Q: The target is ribosomal-protein-alanine N-acetyltransferase from Paenibacillaceae.

Target sequence: MDMRNSLKKKFPTLESERLRLRKIGAGDAEALFCCINHPLVRRYTSFQRGTLMFPARLFRYFEDTYQSLRDLHFAIEVKETGCLIGVCSLQFWVRETGKARLGYLLSPEFWNKGFATEAVKSLLKYGFDTLNLNRIEARCSVDNPASEQVLRKCGFSLNEDEESSGSLFMNSGSGGPLRFYELVSPESPETRESICYTNEIYL

Starting nanobody, numbered sequentially along its chain: QLQLVESGGGLVQAGGSLRLSCTASGSSNYMGWFRQGPGKEREFVAVISVIIDVTYYVDSVKGRFTISRDNAKNTLYLQMNSLKSEDTAVYYCAAIDGGPKRRGYWGKGTRVTVSS

Predicted complex (target, then binder):
């Protein structure tokens, strides 16, 4: 089956215990625009300036990146209430290498309830099981410990090579340095090689 | 230091089943099984991402072997069905911790012998 044609034909819907991850519709645009522009949320986002000018522009961004299969952006909805609480995404999908970048955000009223971790785990499983990704990357500002905690709870590891290699001042959302995280597929040869490089330690 | 202890190996006739267990002394992000047959190099069998529950198998065992975990007991399982003589090997439990170095750990192994 051609996965690209299947994805363009029908955007996937994912389910978790409390959440539904679904396609962003035009009716979501104003709520998501307000969520993303909330001062506590905006501090850590890195959307390009034009994308956040008004709700229709934001919706077009989600739609255009889906049509090109560059990104998959999911509205996060609480199943019991139908309430839209945020977005989580697999972005910059490179099919040939099996790489993508995780992004997510929630309205502040829904923080510290386990929703981010629940949504992200569901999306990661989809990325590895259905999209056959080899690696999912994430970035986190050094002054955002809450986001770092979500990444660690989801099994991400700090990527030391990325951390040591660069100046980060040009494109940081809040202007602070970023930490780079990665989660490697169990299918990846890299995972098997990491196990195979076990020291022959006699303890 | 993460310690891994395997059990459940033994002698079984072709077509039979065995269930291997591996108890870990601490947490890990990945756990898996490798095996080494007589005169062969160690080969990958199966792996599970502990946190998101994604599994992967070598082709030769797909449909016959099932990897699973009991998170409360910190125990990894390998259910082996429809065993073949080619499955005869020492089976090693392996794990990768969640640290930045992603250190790998091995158990001492448990022997599985499949008689024809």
């Amino acid at each position: 089956m051609d996965m690209r044609n299947s994805l363009k034909k029908k955007f996937p819907t994912l389910e978790s215990e409390r959440l539904r991850l679904r396609k962003i519709g035009a009716g979501d645009a104003e709520a998501l625009f307000c969520c993303i522009n909330h001062p506590l949320v905006r501090r850590y986002t890195s959307f390009q300036r034009g994308t956040l000018m008004f709700p229709a522009r934001l919706f077009r961004y989600f739609e255009d990146t889906y049509q090109s299969l560059r990104d998959l952006h999911f509205a996060i909805e609480v199943k019991e209430t139908g309430c839209l609480i945020g977005v989580c995404s697999l972005q910059f999908w490179v099919r040939e290498t099996g790489k993508a970048r995780l992004g997510y955000l929630l309205s502040p009223e829904f923080w510290n309830k386990g929703f981010a971790t629940e949504a992200v785990k569901s999306l990661l499983k989809y990325g590895f099981d259905t999209l056959n990704l080899n690696r999912i990357e994430a970035r986190c500002s050094v002054d955002n410990p809450a986001s770092e905690q979500v990444l660690r709870k989801c099994g991400f590891s700090l990527n030391e090579d990325e951390e040591s290699s660069g100046s980060l001042f040009m494109n940081s959302g809040s202007g602070g340095p970023l930490r780079f995280y990665e989660l490697v597929s169990p299918e990846s040869p890299e995972t098997r090689e990491s196990i195979c490089y076990t020291n022959e330690i006699y303890l | 230091q993460l310690q891994l202890v395997e059990s459940g190996g033994g002698l079984v006739q072709a077509g039979g089943s065995l269930r291997l267990s591996c108890t870990a002394s601490g947490s890990s992000n990945y756990m898996g099984w490798f095996r080494q047959g007589p005169g062969k190099e160690r080969e990958f069998v199966a792996v599970i991402s502990v946190i998101i529950d994604v599994t992967y198998y070598v082709d030769s065992v797909k449909g016959r072997f099932t990897i699973s975990r009991d998170n409360a007991k910190n125990t990894l399982y390998l259910q082996m069905n429809s065993l073949k003589s080619e499955d005869t090997a020492v089976y090693y439990c392996a794990a990768i911790d969640g640290g930045p170095k992603r250190r790998g750990y091995w158990g001492k192994g448990t022997r599985v012998t499949v008689s024809s």

A: All structures and binding effects here are computed estimates, untested by experiment.

Q: The first trial makes Tyr30Leu, Ile96Asn and Gly104Leu in the binder. How do these replacements alter its interaction with the target?

A: The predicted interaction is diminished. In the starting design, Tyr30 hydrogen-bonds to the backbone of target Val184 and rests against Pro186 and Thr191. Binder Ile96 lies against target Ser194 and Ile195, while Gly104 grazes the target. The variant cannot be placed reliably, so lost hydrogen bonding and nonpolar contact are only possible causes. The starting design remains the reference, the best so far.

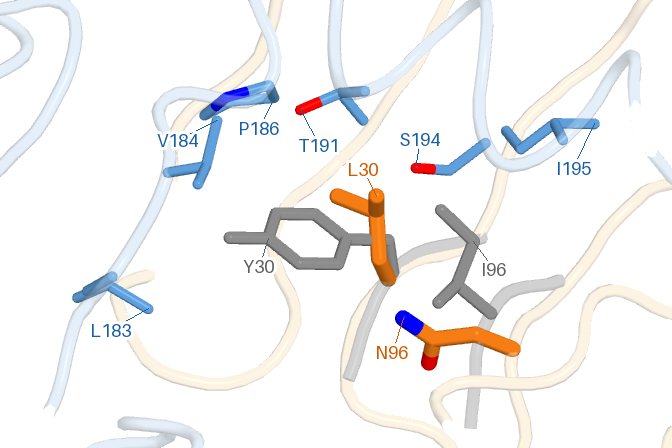
Tyr30Leu and Ile96Asn are overlaid on the earlier pose near target Val184, Pro186 and Ile195, with old side chains gray, new ones orange and target residues blue. The close-ups each come from a single predicted structure, whose polar contacts are dashed; the text follows the consensus of the predictions, so the two can differ.

Q: Would a variant with Ile52Leu and Gly104Ala outcompete the reference for the target?

A: No, it is predicted to lose. Binder Ile52 sits against Leu124 and Phe128 on a target helix. Leucine is similarly nonpolar but branches differently, and alanine restricts the backbone more than glycine. Either could matter, but no dependable pose emerges to tell them apart.

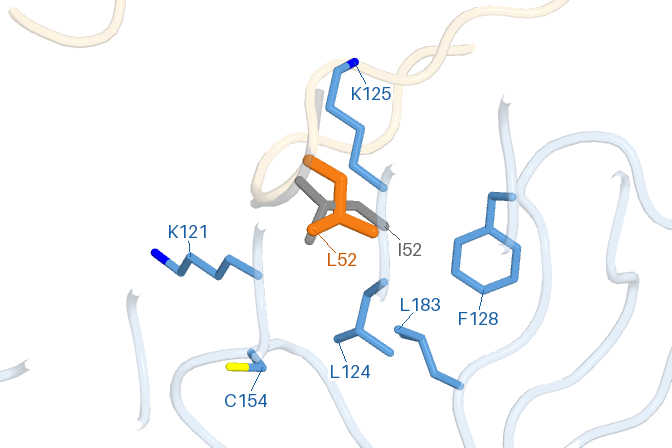
Ile52Leu is shown with target Lys121, Leu124 and Phe128.

Q: Are Val54Asn and Ile96His likely to harm binding?

A: Yes, the pair is predicted to be harmful. Binder Val54 nestles among target Lys125, Phe128, Asp129 and Pro186, and binder Ile96 meets target Ser194 and Ile195. More polar side chains may suit these partly greasy surfaces poorly, though the variant's placement is too uncertain to confirm that.

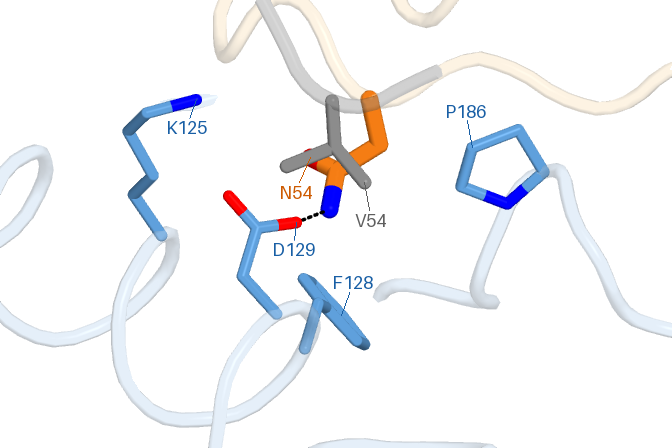
Val54Asn is shown with target Lys125, Phe128, Asp129 and Pro186.

Q: What do Asp97Pro and Lys101Arg, in the binder's third binding loop, do to the interaction?

A: The modeled interaction is enhanced. Lys101 has no lasting contact, whereas Arg101 forms a salt bridge with target Glu182, despite lying near the target's positive Arg135. Binder Pro100 gains contact with target Val184 and a backbone hydrogen bond to Ser194, and binder Arg102 pairs with target Glu160.

Position 97 has no steady contact either way, although proline may help shape the loop. Neither replacement can be credited alone, and both enter the reference.

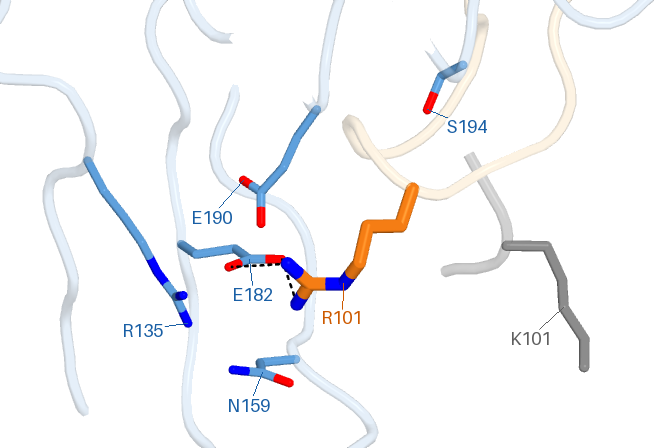
Lys101Arg is shown near target Arg135 and Glu182, with the old binder overlaid on the new pose.

Q: Would adding Asn29Gln, Ser49Asn and Gly98Leu outcompete this reference?

A: Yes, the predictions suggest it would. Binder Asn29 hydrogen-bonds to target Ser157, while the longer glutamine lies against target Gly155 and bonds to its backbone. Asn49 touches target Pro186 more lightly than serine does, and Leu98 only brushes target Arg152 and Gly155.

Elsewhere, binder Ile52 gains contact with target Lys121, and binder Asp53 forms a salt bridge with target Lys125. Binder Pro100 loses its contacts, but Arg101 no longer sits near target Arg135. The benefit may come from this wider adjustment. All three replacements carry forward.

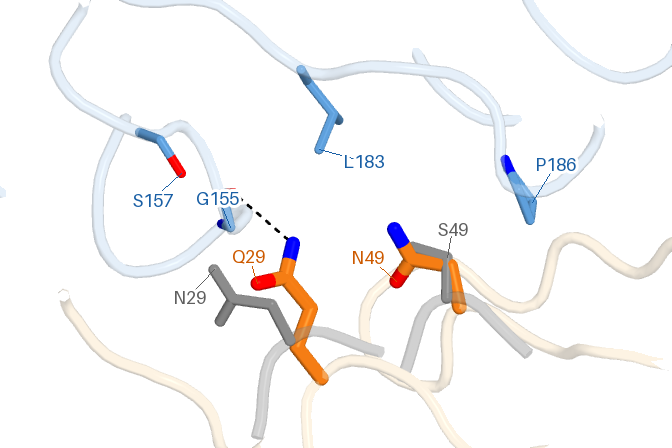
Asn29Gln and Ser49Asn are shown with target Gly155, Ser157, Leu183 and Pro186.

Q: Is Arg103His likely to hurt binding?

A: No, it is predicted to be neutral. Arginine's salt bridge with target Glu200 gives way to a glancing contact between histidine and target Ser194. That bridge may contribute little, as is common for charge pairs exposed to water. The reference keeps Arg103.

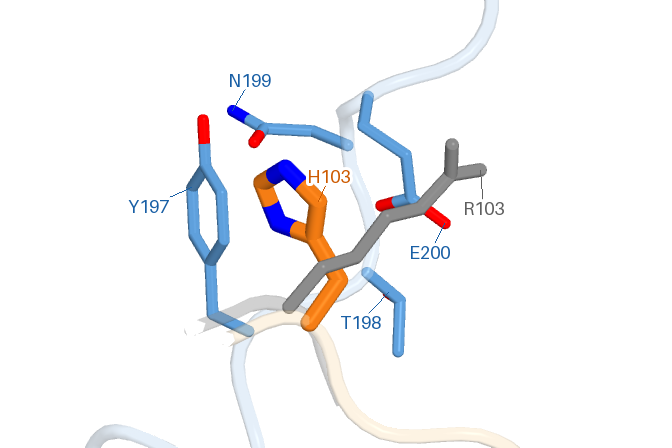
Arg103His is shown with target Tyr197, Thr198, Asn199 and Glu200.

Q: How do Asp53Ile and Tyr56Phe change the interaction?

A: They are expected to weaken it. Binder position 53 keeps its backbone hydrogen bond to target Lys125, but uncharged isoleucine cannot keep the salt bridge. Phenylalanine at 56 leans on target Glu187 just as tyrosine does. The lost charge pair is the likelier cause, though this trial does not isolate it.

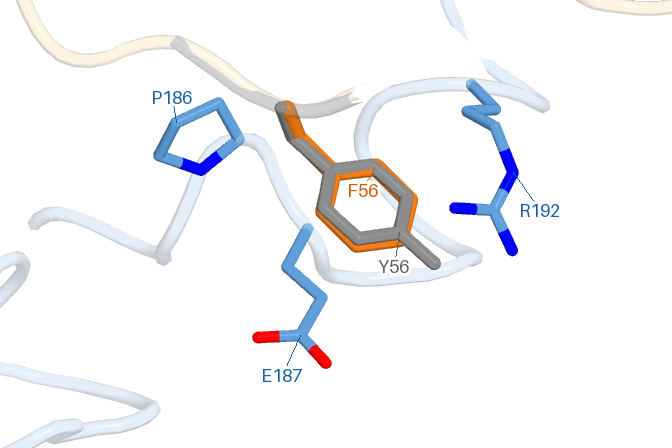
Tyr56Phe is shown with target Pro186, Glu187 and Arg192.

Q: Would a binder carrying Gly99Tyr and Pro100Arg beat the reference?

A: No, it would be expected to lose. Neither original residue holds a steady contact. Tyr99 only skims target Arg152 and Lys153, Arg100 finds no lasting partner, and binder Val54 loses contact with target Asp129. Removing proline may loosen the loop, but the contacts explain little.

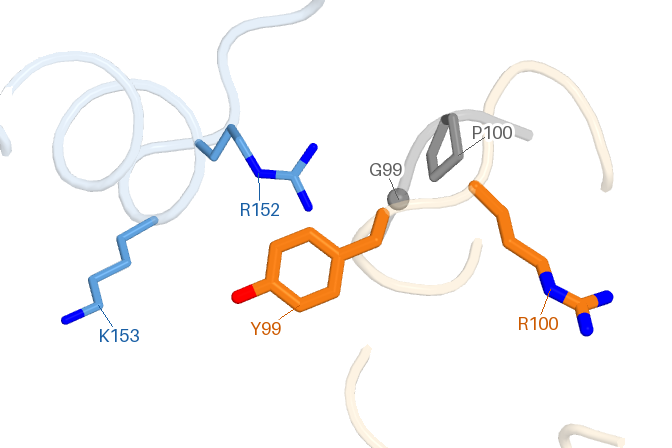
Gly99Tyr and Pro100Arg are shown with target Arg152 and Lys153.

Q: Are Ile52Trp, Arg102Tyr and Gly104Ala likely to be harmful?

A: Yes, predicted binding is far worse, and no credible pose emerges. In the reference, Ile52 fits against target Lys121, Leu124 and Phe128, while binder Arg102 and Gly104 touch the target only lightly. Tryptophan may be too bulky for that helix surface. However, both trials that change Ile52 also contain Gly104Ala, so the blame cannot be assigned.

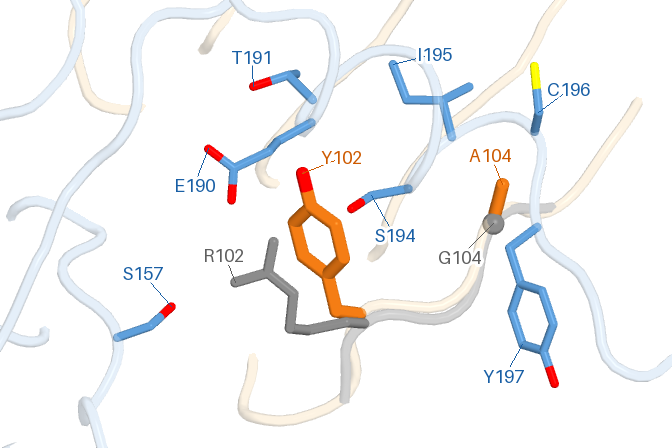
Arg102Tyr and Gly104Ala are overlaid on the earlier pose near target Ser157, Ser194 and Ile195.

Q: What happens to the interaction with Asp53Gly and Ile96Leu?

A: It is diminished in the predictions. Glycine keeps the backbone hydrogen bond to target Lys125 but gives up the salt bridge, and leucine meets target Ser194 and Ile195 more loosely than isoleucine. Two losing variants now lack Asp53, which suggests that its negative charge is useful.

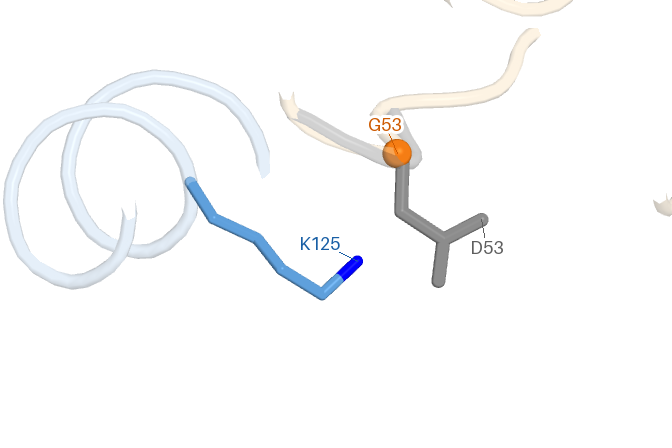
Asp53Gly is shown with target Lys125.

Q: Would Ser28Thr with Gly99Tyr outcompete the reference?

A: Yes, plausibly, going by the models. Where glycine has no steady contact, Tyr99 now lies along target Arg152 and hydrogen-bonds to its backbone. Binder position 28 has no lasting partner before or after. The same tyrosine only skims the target when paired with Pro100Arg, so its value may depend on the surrounding loop, though Thr28 could also help indirectly. Both replacements join the reference.

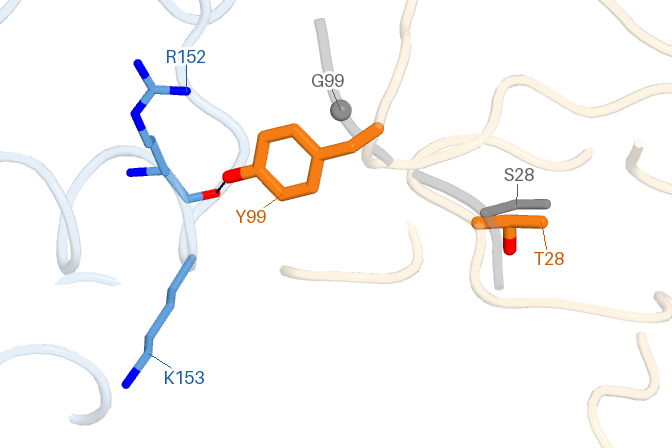
Gly99Tyr and Ser28Thr are shown with target Arg152 and Lys153.

Q: Is Tyr56Phe alone likely to harm binding?

A: No, its computed effect is about neutral. Either ring rests on target Pro186 and Glu187, so the hydroxyl seems dispensable. Binder Gly104 gains a backbone hydrogen bond to target Thr198 without a clear overall benefit. This result further implicates Asp53Ile in the earlier pairing. The reference keeps Tyr56.

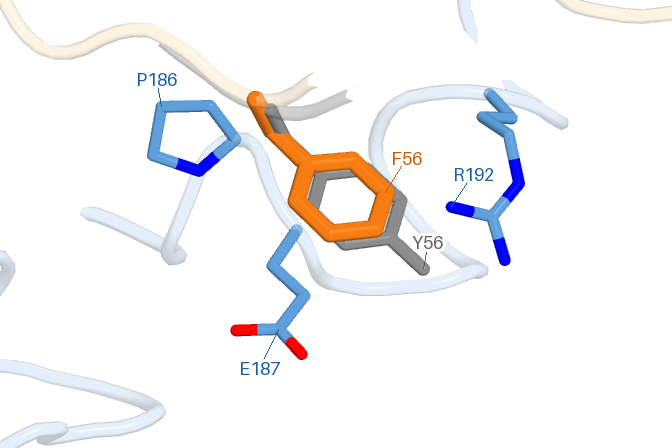
Tyr56Phe is shown beside target Pro186, Glu187 and Arg192.

Q: How do Gly104Glu and Tyr105Phe affect the interaction?

A: The modeled interaction weakens. Binder Gly104 shares a backbone-to-backbone hydrogen bond with target Tyr197, whereas glutamate presses against target Cys196. Position 105 has no steady contact in either form.

The pose shifts: binder Tyr56 gains a hydrogen bond to target Ser185, but binder Tyr30, Phe44 and Val54 lose contact with target Thr191, Arg192 and Pro186, respectively. A side chain at 104 may prevent the close backbone approach that glycine allows.

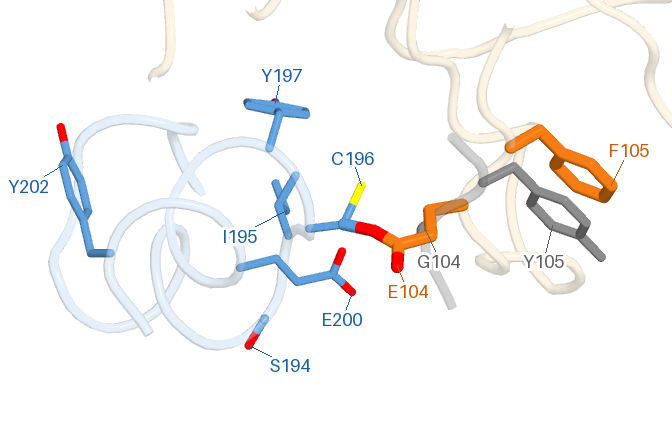
Gly104Glu and Tyr105Phe are shown with target Ile195, Cys196 and Tyr197.

Q: Would the Tyr56Leu variant win out over the reference?

A: No, it is predicted to lose by a wide margin. Leucine still touches target Pro186 and Glu187, but binder Tyr30 and Val47 lose their contacts with that proline, and binder Trp106 loses target Ile195. A new hydrogen bond from binder Arg102 to target Ser194 does not appear to compensate. Since phenylalanine is tolerated, a flat aromatic ring at 56 probably helps seat the surrounding interface.

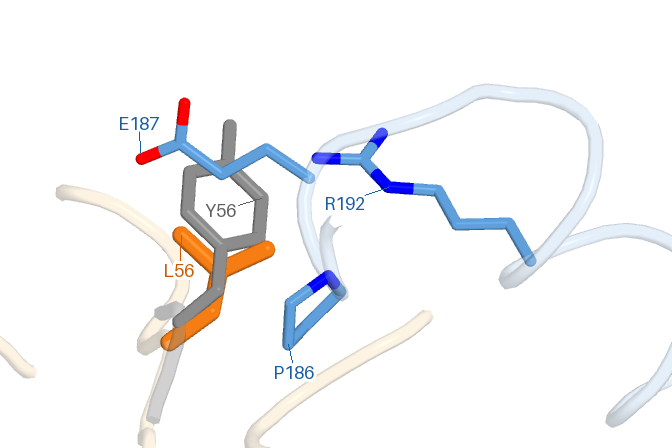
Tyr56Leu is shown with target Pro186, Glu187 and Arg192.

Q: Is Ile96Leu by itself likely to be harmful?

A: No, it is predicted to be beneficial, and it enters the reference. Isoleucine lies against target Ser194 and Ile195, while leucine keeps close contact only with Ser194, so the contacts do not explain the gain. Its different branching may fit more comfortably. The result points to Asp53Gly as the liability in their earlier pairing, although the reference has changed since.

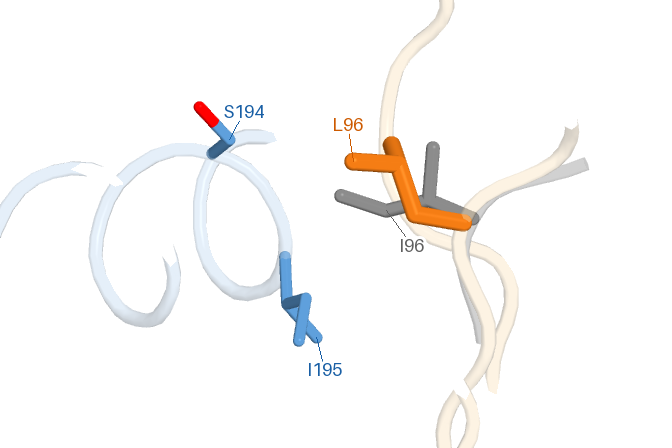
Ile96Leu is shown with target Ser194 and Ile195.

Q: How do Tyr30Phe, Asn49Pro and Tyr56Thr alter the interaction?

A: The predicted interaction is greatly diminished, with no trustworthy pose. Phenylalanine lacks the hydroxyl that lets Tyr30 bond to the backbone of target Val184. Proline may distort the binder's backbone at 49, where asparagine grazes target Leu183 and Pro186. Threonine removes the ring lying on target Pro186 and Glu187, which echoes Tyr56Leu, but any of the three could contribute.

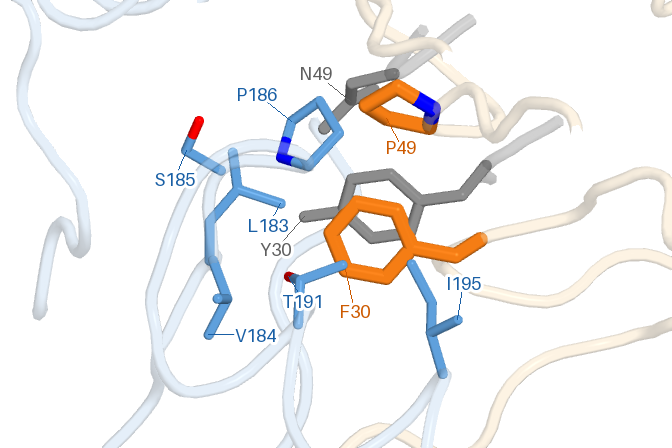
Tyr30Phe and Asn49Pro are overlaid on the earlier pose near target Leu183, Val184 and Pro186.

Q: Which design is best overall?

A: It is the reference carrying Ser28Thr, Asn29Gln, Ser49Asn, Ile96Leu, Asp97Pro, Gly98Leu, Gly99Tyr and Lys101Arg. Its predicted binding is far better than the starting design's, with moderate confidence in the modeled interface.

Final sequence: QLQLVESGGGLVQAGGSLRLSCTASGSTQYMGWFRQGPGKEREFVAVINVIIDVTYYVDSVKGRFTISRDNAKNTLYLQMNSLKSEDTAVYYCAALPLYPRRRGYWGKGTRVTVSS

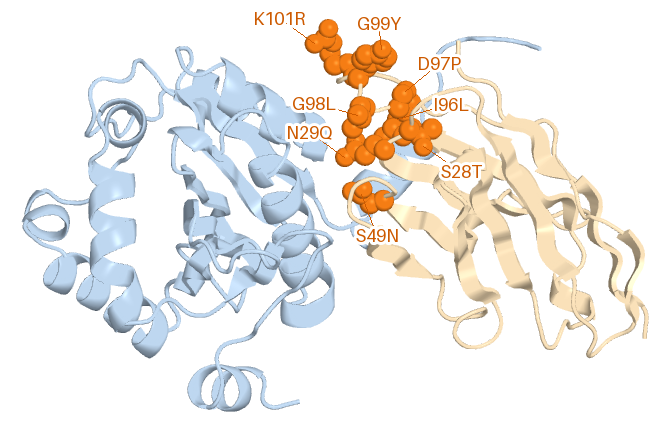
The final complex has the target in pale blue and the binder in pale orange, with side chains that differ from the start as orange spheres.

Q: What does this target want from a binder?

A: The predictions favor nonpolar side chains, as in binder Ile51, Ile52 and Val54, against the target helix spanning Lys121 to Asp129, with binder Asp53 supplying a negative charge for target Lys125. Around target Pro186, they favor an aromatic ring at binder position 56, alongside Val47 and Tyr30, which also bonds to the backbone of target Val184.

Binder Phe34 and Trp106 cover target Ile195 and Cys196, and binder Phe44 meets target Arg192, though no trial tests them. Nearby, the models prefer leucine at binder position 96 and glycine at 104. Binder Gln29 and Tyr99 can offer hydrogen bonds to the target backbone, but their support comes only from combined replacements.

The predictions argue most directly against losing the ring at 56. Less conclusively, they disfavor removing the charge at 53, adding a side chain at 104, making 54 or 96 polar, and replacing Tyr30 or Ile52.